Client: What chemical problem does this site pose?

Consultant: The target, a DUF47 family protein from Myxococcia, presents a largely helical surface where acidic and basic side chains crowd around a few hydrophobic ones. A binder must cover the greasy patch while accommodating both kinds of charge.

Client: Here is the target: MGLFWKQEKEVRRLLEAYIAAVDASMGEFEKAILCFLEKGGCEEFRALDKTTHKNESRADDLRWEIEQMLYRRALLPESRDDLLSLLENYDHLPNLAENITFMLDTQRIEIPAAYRERFKRLMEANIQAYRHVCRAVELLLNDPGRVEEEVQPVDQFESASDGLERDLIIEIFRSDLPRADCIQLRDVIQRMGDISDTAEKLARRLDILSLKKRI

And the starting 67-residue minibinder: RRRRRSFRDFEDDEEFLRYAMRQLRRARGNPRAFRRVLRHVLEQFLELDSRRGRRIYRRFRRRLRRL

The predicted pose of the binder on its target:
Amino acid sequence: MGLFWKQEKEVRRLLEAYIAAVDASMGEFEKAILCFLEKGGCEEFRALDKTTHKNESRADDLRWEIEQMLYRRALLPESRDDLLSLLENYDHLPNLAENITFMLDTQRIEIPAAYRERFKRLMEANIQAYRHVCRAVELLLNDPGRVEEEVQPVDQFESASDGLERDLIIEIFRSDLPRADCIQLRDVIQRMGDISDTAEKLARRLDILSLKKRI
Amino acid sequence: RRRRRSFRDFEDDEEFLRYAMRQLRRARGNPRAFRRVLRHVLEQFLELDSRRGRRIYRRFRRRLRRL
């Protein structure tokens, strides 16, 4: 009784810390992209990128700790597998964010003025999809019956991201830009769109898990 | 027992969806049987990570809400 209560409380605490670390990473990522669109690959952008990486590293450490704790426990084999699978998929979010800022910096990518507003809208659609997933995970822990409220909107943001991605790529490859620049821009745009694709996958998993908890 | 089937037992995902809905409808009058069938179906959808599987899940959810 006491040992079981302590262990479940500890897992919940670590999971809440993990979710917060991912959210900090995604928040710093959003700031980094906005800075990049305004000022390019400046020192402020690189500082935000460094903080994004720090928060991703903290999330990774917390995930490892959660996994170790779950494997040591004799109970909840089905819930353990569901949680491990959720964490594996959730971890893709900060990894994508770090990869995008890494590409922008190391490849010295420049987003032409003609595309900056649409790239910003692309980022915003992907961040909104992520934010719904973040709220859905919190509801799964505290009020599973309401998870559907946050997962339902994810599909529309993923669809908006797909449309913006397609339109941008088509226009870029019809431009006078060198082909290498077109390819670099396509890669960044596609990687940004992967955030909402990941969010849609997580939303489906969260919806299923919420139904399982309620039956 | 031939009542517990998985996606691997069906040629396509559409056939599984029809089977799942038939089993849920048959169990509607028995709450324990309904929950058991629903849990099994949900577990099968957790194993599907494909874009096609996500589309089939949306169709399943719409049908489940009407049930």

Consultant: The structures and outcomes I describe are all model predictions, so experiments might show something different.

Client: What does the binder mutation Y57E do?

Consultant: Tyr57, in helix 3, rests against the target's Arg204, Asp207 and Ile208 and hydrogen-bonds to Asp207. The variant scores far below the start, and no reliable binding arrangement emerges. Glutamate probably sacrifices the ring's packing while bringing negative charge beside Asp207.

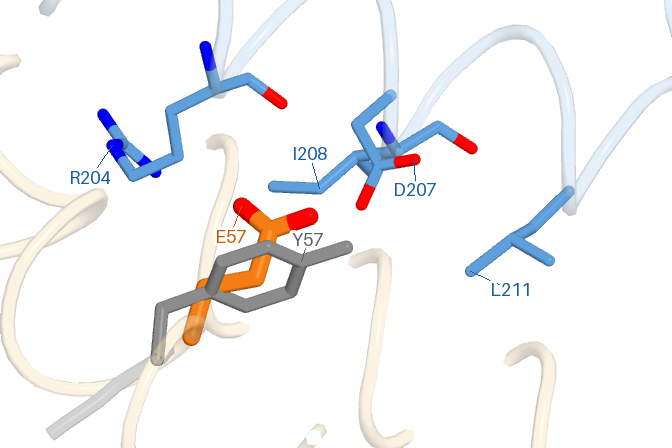
Y57E overlaid on the earlier pose near Arg204, Asp207 and Ile208, with the old side chain gray, the new orange and target residues blue. Throughout, dashed lines are the polar contacts of just the one model drawn; only those that persist from model to model count as bonds in the text.

Client: And E43D, in helix 2?

Consultant: Glu43 forms a salt bridge with the target's Lys212 but sits near its acidic Glu78. The mutation is predicted to be advantageous, and this becomes the working design. Asp43 keeps the bridge and may escape repulsion from Glu78, though it now neighbors the target's Asp82.

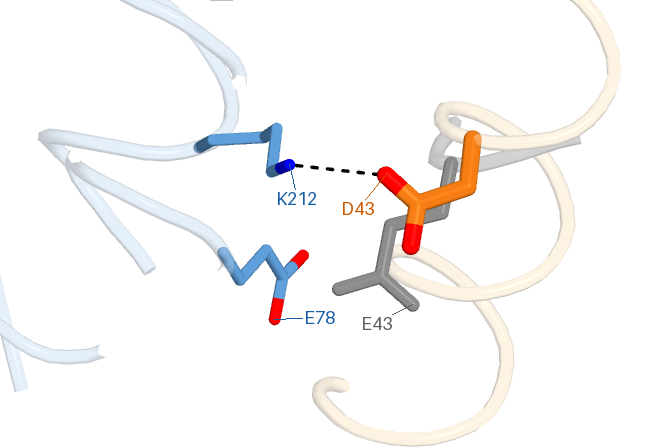
E43D beside the target's Glu78 and Lys212.

Client: What about L42H?

Consultant: Leu42, also in helix 2, nestles among the target's Ile208, Leu211 and Lys212. Histidine makes the binder much less likely to bind, by the model, which cannot place it with confidence. A polar ring presumably suits this hydrophobic patch poorly.

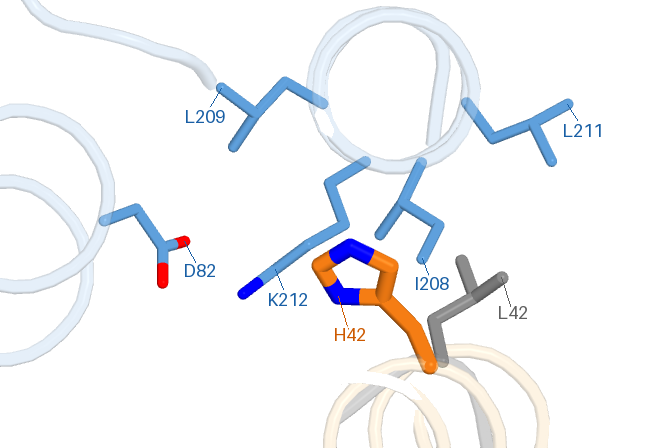
L42H overlaid on the earlier pose near the target's Ile208, Leu211 and Lys212.

Client: How does R61M fare?

Consultant: Arg61, in helix 3, pairs with the target's Glu148 and Asp207 and touches Leu211, with Arg214 nearby. The mutation is expected to reduce affinity. Methionine retains only the Leu211 contact, suggesting that the salt bridges outweigh any repulsion from Arg214.

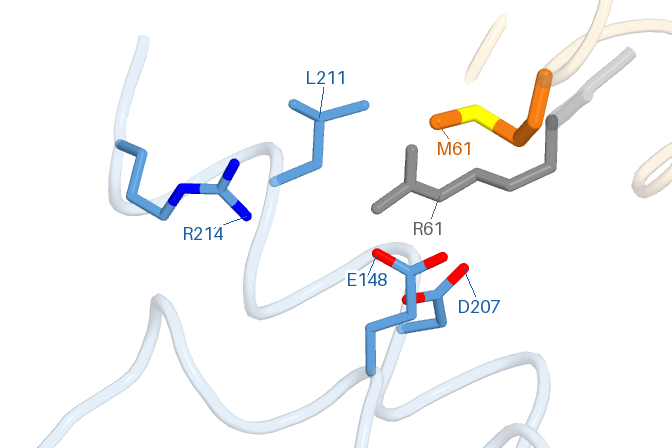
R61M with the target's Glu148, Asp207, Leu211 and Arg214.

Client: And R58M, a turn away?

Consultant: Arg58 bridges to the target's Asp155 and Glu200. This variant scores below the working design. Methionine only grazes Asp155, and although the binder's Arg54 picks up that partner, these acids seem to want a positive charge at 58.

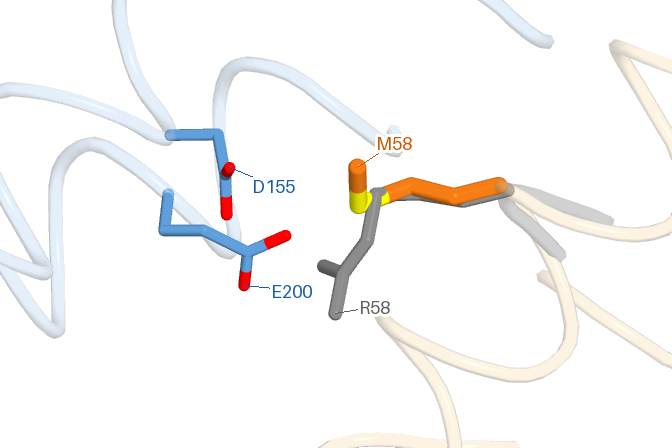
R58M near the target's Asp155 and Glu200.

Client: What happens with R39Y?

Consultant: Arg39, in helix 2, pairs with the target's Glu78 and lies against the like-charged Lys212. Tyrosine is predicted to be damaging. It touches Lys212 and hydrogen-bonds to its backbone, while the binder's Arg35 takes over Glu78. Salt bridges from the binder's Asp49 and Arg51 also disappear, so the cost may be spread out.

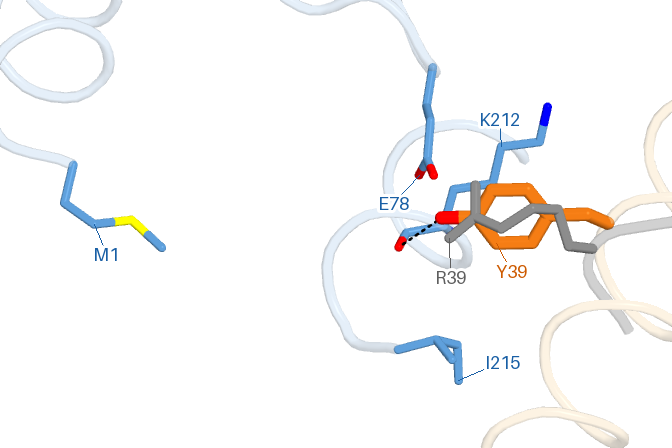
R39Y near the target's Glu78, Lys212 and Ile215.

Client: Next door, L38I?

Consultant: Leu38 leans on Ile215 at the target's tip. Isoleucine leaves the binder less likely to bind, by the model. It still reaches Ile215, but the binder's Leu42 loses touch with Lys212, so branching nearer the backbone may disturb the helix's fit.

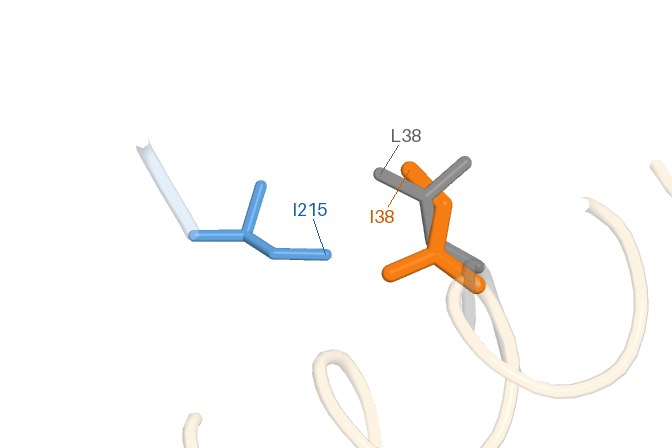
L38I beside the target's Ile215.

Client: What about L48W?

Consultant: Leu48, in the loop between helices 2 and 3, makes a backbone hydrogen bond with the target's Arg204. The variant scores above the working design and replaces it. Tryptophan hardly meets Arg204, so the contacts don't explain the gain.

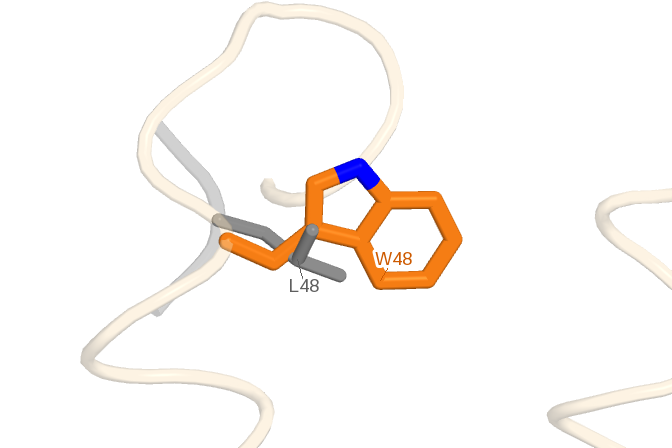
L48W, with no target residue close enough to draw.

Client: Then W48D?

Consultant: Trp48 has only that glancing contact with Arg204. Aspartate is expected to reduce affinity, so tryptophan stays. The new residue is just as marginal to the interface; perhaps this position influences the binder's own loop.

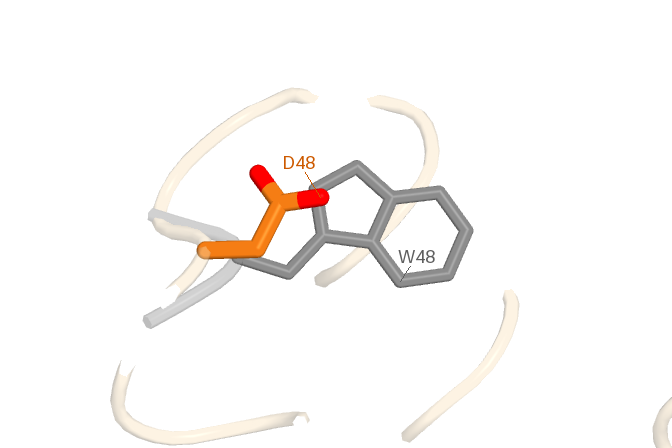
W48D, with no target residue near enough to show.

Client: How about R39L?

Consultant: In the current working design, Arg39 touches the target's Ile215 and sits near Lys212, with no bridge to Glu78. Leucine is predicted to be tolerated, with no clear gain, so arginine stays. It contacts both Lys212 and Ile215, plausibly a fair exchange for an unpaired charge.

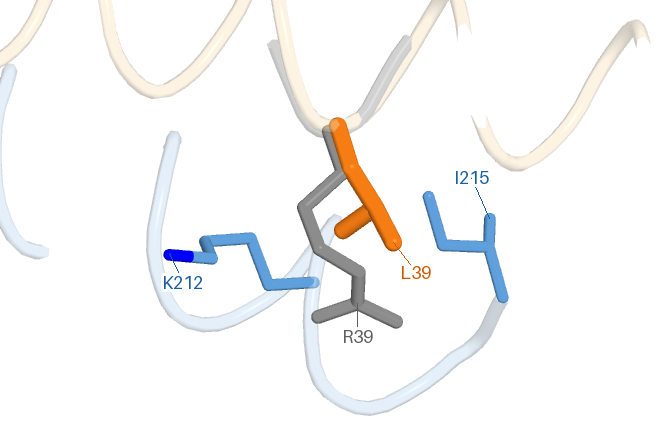
R39L with the target's Lys212 and Ile215.

Client: And R35K?

Consultant: Arg35, in helix 2, also rests on the target's Ile215. The variant scores about level with the working design and isn't adopted. Lysine scarcely reaches Ile215, suggesting that this contact contributes little.

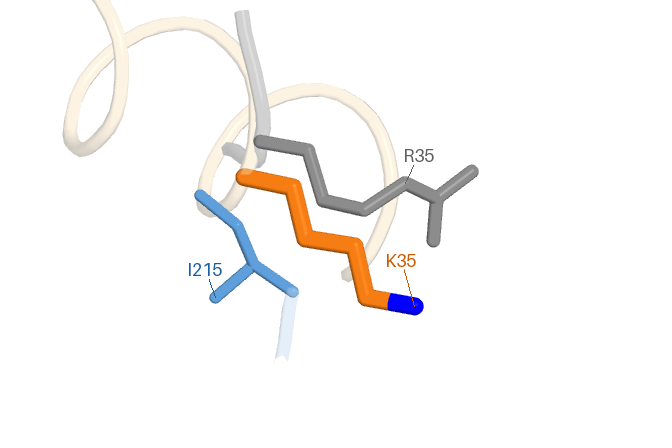
R35K near the target's Ile215.

Client: What does Y57F do?

Consultant: Tyr57 lies across the target's Arg204, Asp207 and Ile208, its hydroxyl bonded to Asp207. Removing the hydroxyl is predicted to be damaging, though less so than introducing glutamate. Phenylalanine keeps the packing but loses the hydrogen bond, so both ring and hydroxyl appear to matter.

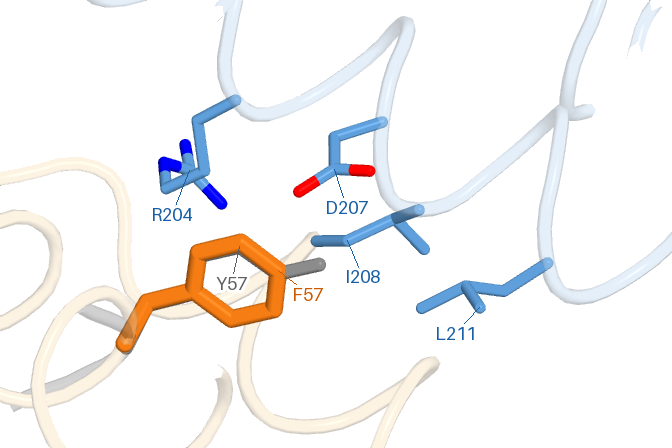
Y57F against the target's Arg204, Asp207 and Ile208.

Client: What about D43N?

Consultant: Asp43 bridges to the target's Lys212, close to its acidic Asp82. Asparagine is expected to enhance affinity and joins the working design. It hydrogen-bonds to both Glu78 and Lys212, and the binder's Arg39 regains its Glu78 bridge. A neutral amide can probably serve both charges without repelling either.

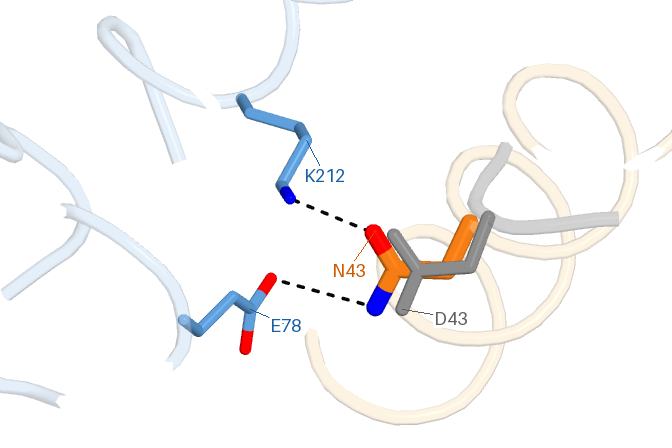
D43N with the target's Glu78 and Lys212.

Client: And R54A, in helix 3?

Consultant: Arg54 lies along the target's Glu200, Lys201 and Arg204, forming a salt bridge with Glu200. The variant is about as likely to bind, by the model, and arginine is retained. Alanine touches only Arg204; losing attraction to Glu200 may be offset by relieving repulsion from Lys201.

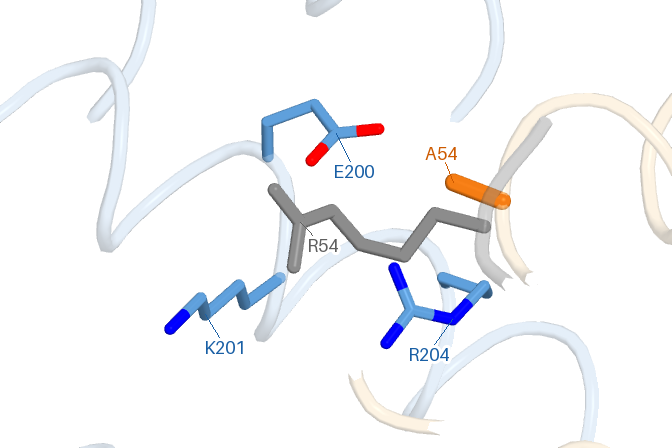
R54A near the target's Glu200, Lys201 and Arg204.

Client: How does L46A fare?

Consultant: Leu46, in helix 2, contacts the target's Arg205 and Ile208 and makes a backbone hydrogen bond with Arg205. Alanine scores below the working design. It only brushes these residues, and the binder's Asn43 loses its bond to Glu78, so leucine's bulk likely helps seat the helix.

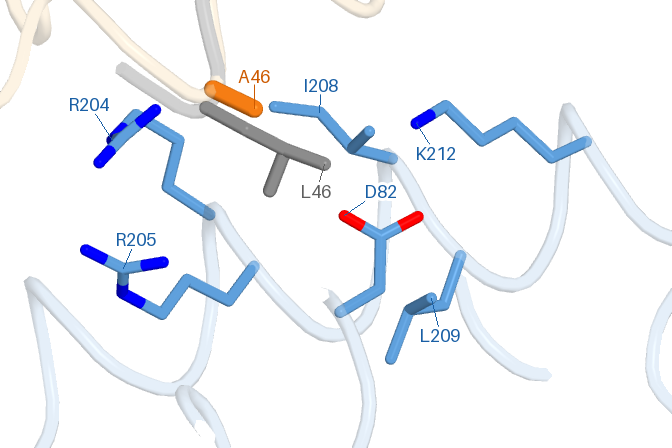
L46A near the target's Arg204, Arg205 and Ile208.

Client: What about R39L with Asn43 present?

Consultant: Arg39 now pairs with the target's Glu78, still near Lys212. This time leucine is predicted to be damaging. It again contacts Lys212 and Ile215, but both the salt bridge and Asn43's bond to Glu78 vanish. The same mutation apparently costs more when arginine has a partner.

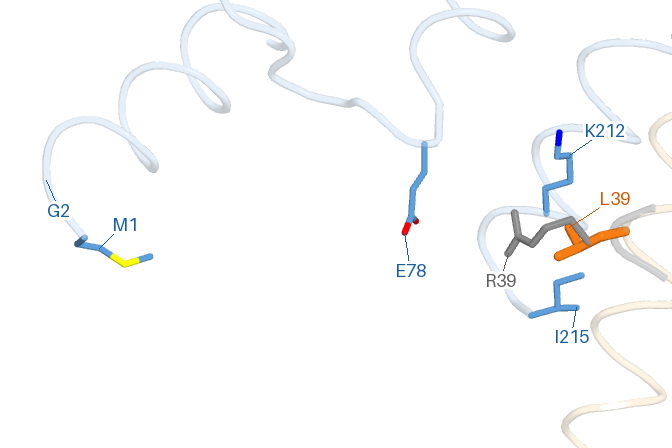
R39L near the target's Glu78, Lys212 and Ile215.

Client: Which design comes out best?

Consultant: The one carrying L48W and E43N, reached through aspartate. It scores far above the start, with a confidently predicted interface.

Its sequence is: RRRRRSFRDFEDDEEFLRYAMRQLRRARGNPRAFRRVLRHVLNQFLEWDSRRGRRIYRRFRRRLRRL

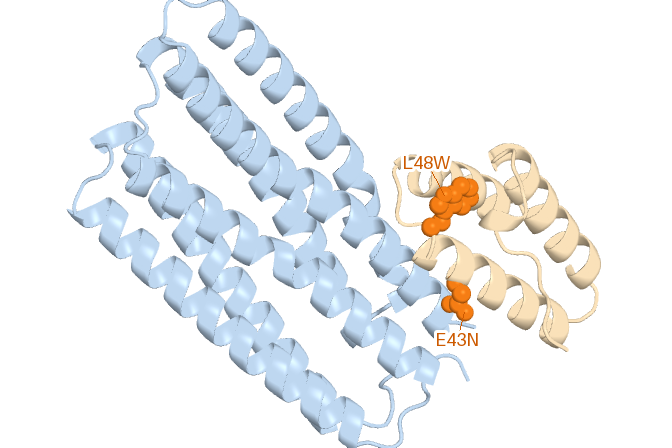
The final complex, with the target pale blue, the binder pale orange and side chains that differ from the start as orange spheres.

Client: So what does this target want from a binder?

Consultant: The predictions favor a hydrophobic center with matched polar groups around it. Binder leucines at 42 and 46 cover the patch around the target's Ile208, with Leu38 against Ile215. Tyr57 supplies both a ring for packing and a hydroxyl for Asp207.

Around that center, they favor arginine at 58 for the target's Asp155 and Glu200, at 61 for Glu148 and Asp207, and at 39 when it can reach Glu78. Position 43, between opposite charges, does best with neutral asparagine. Tryptophan is preferred at 48 for unclear reasons, while 35 accepts lysine and 54 alanine.

The modelled results argue most strongly against histidine at 42 and glutamate at 57. They also discourage shrinking Leu46, placing isoleucine at 38 or aspartate at 48, and trading the paired arginines at 39, 58 and 61 for uncharged side chains.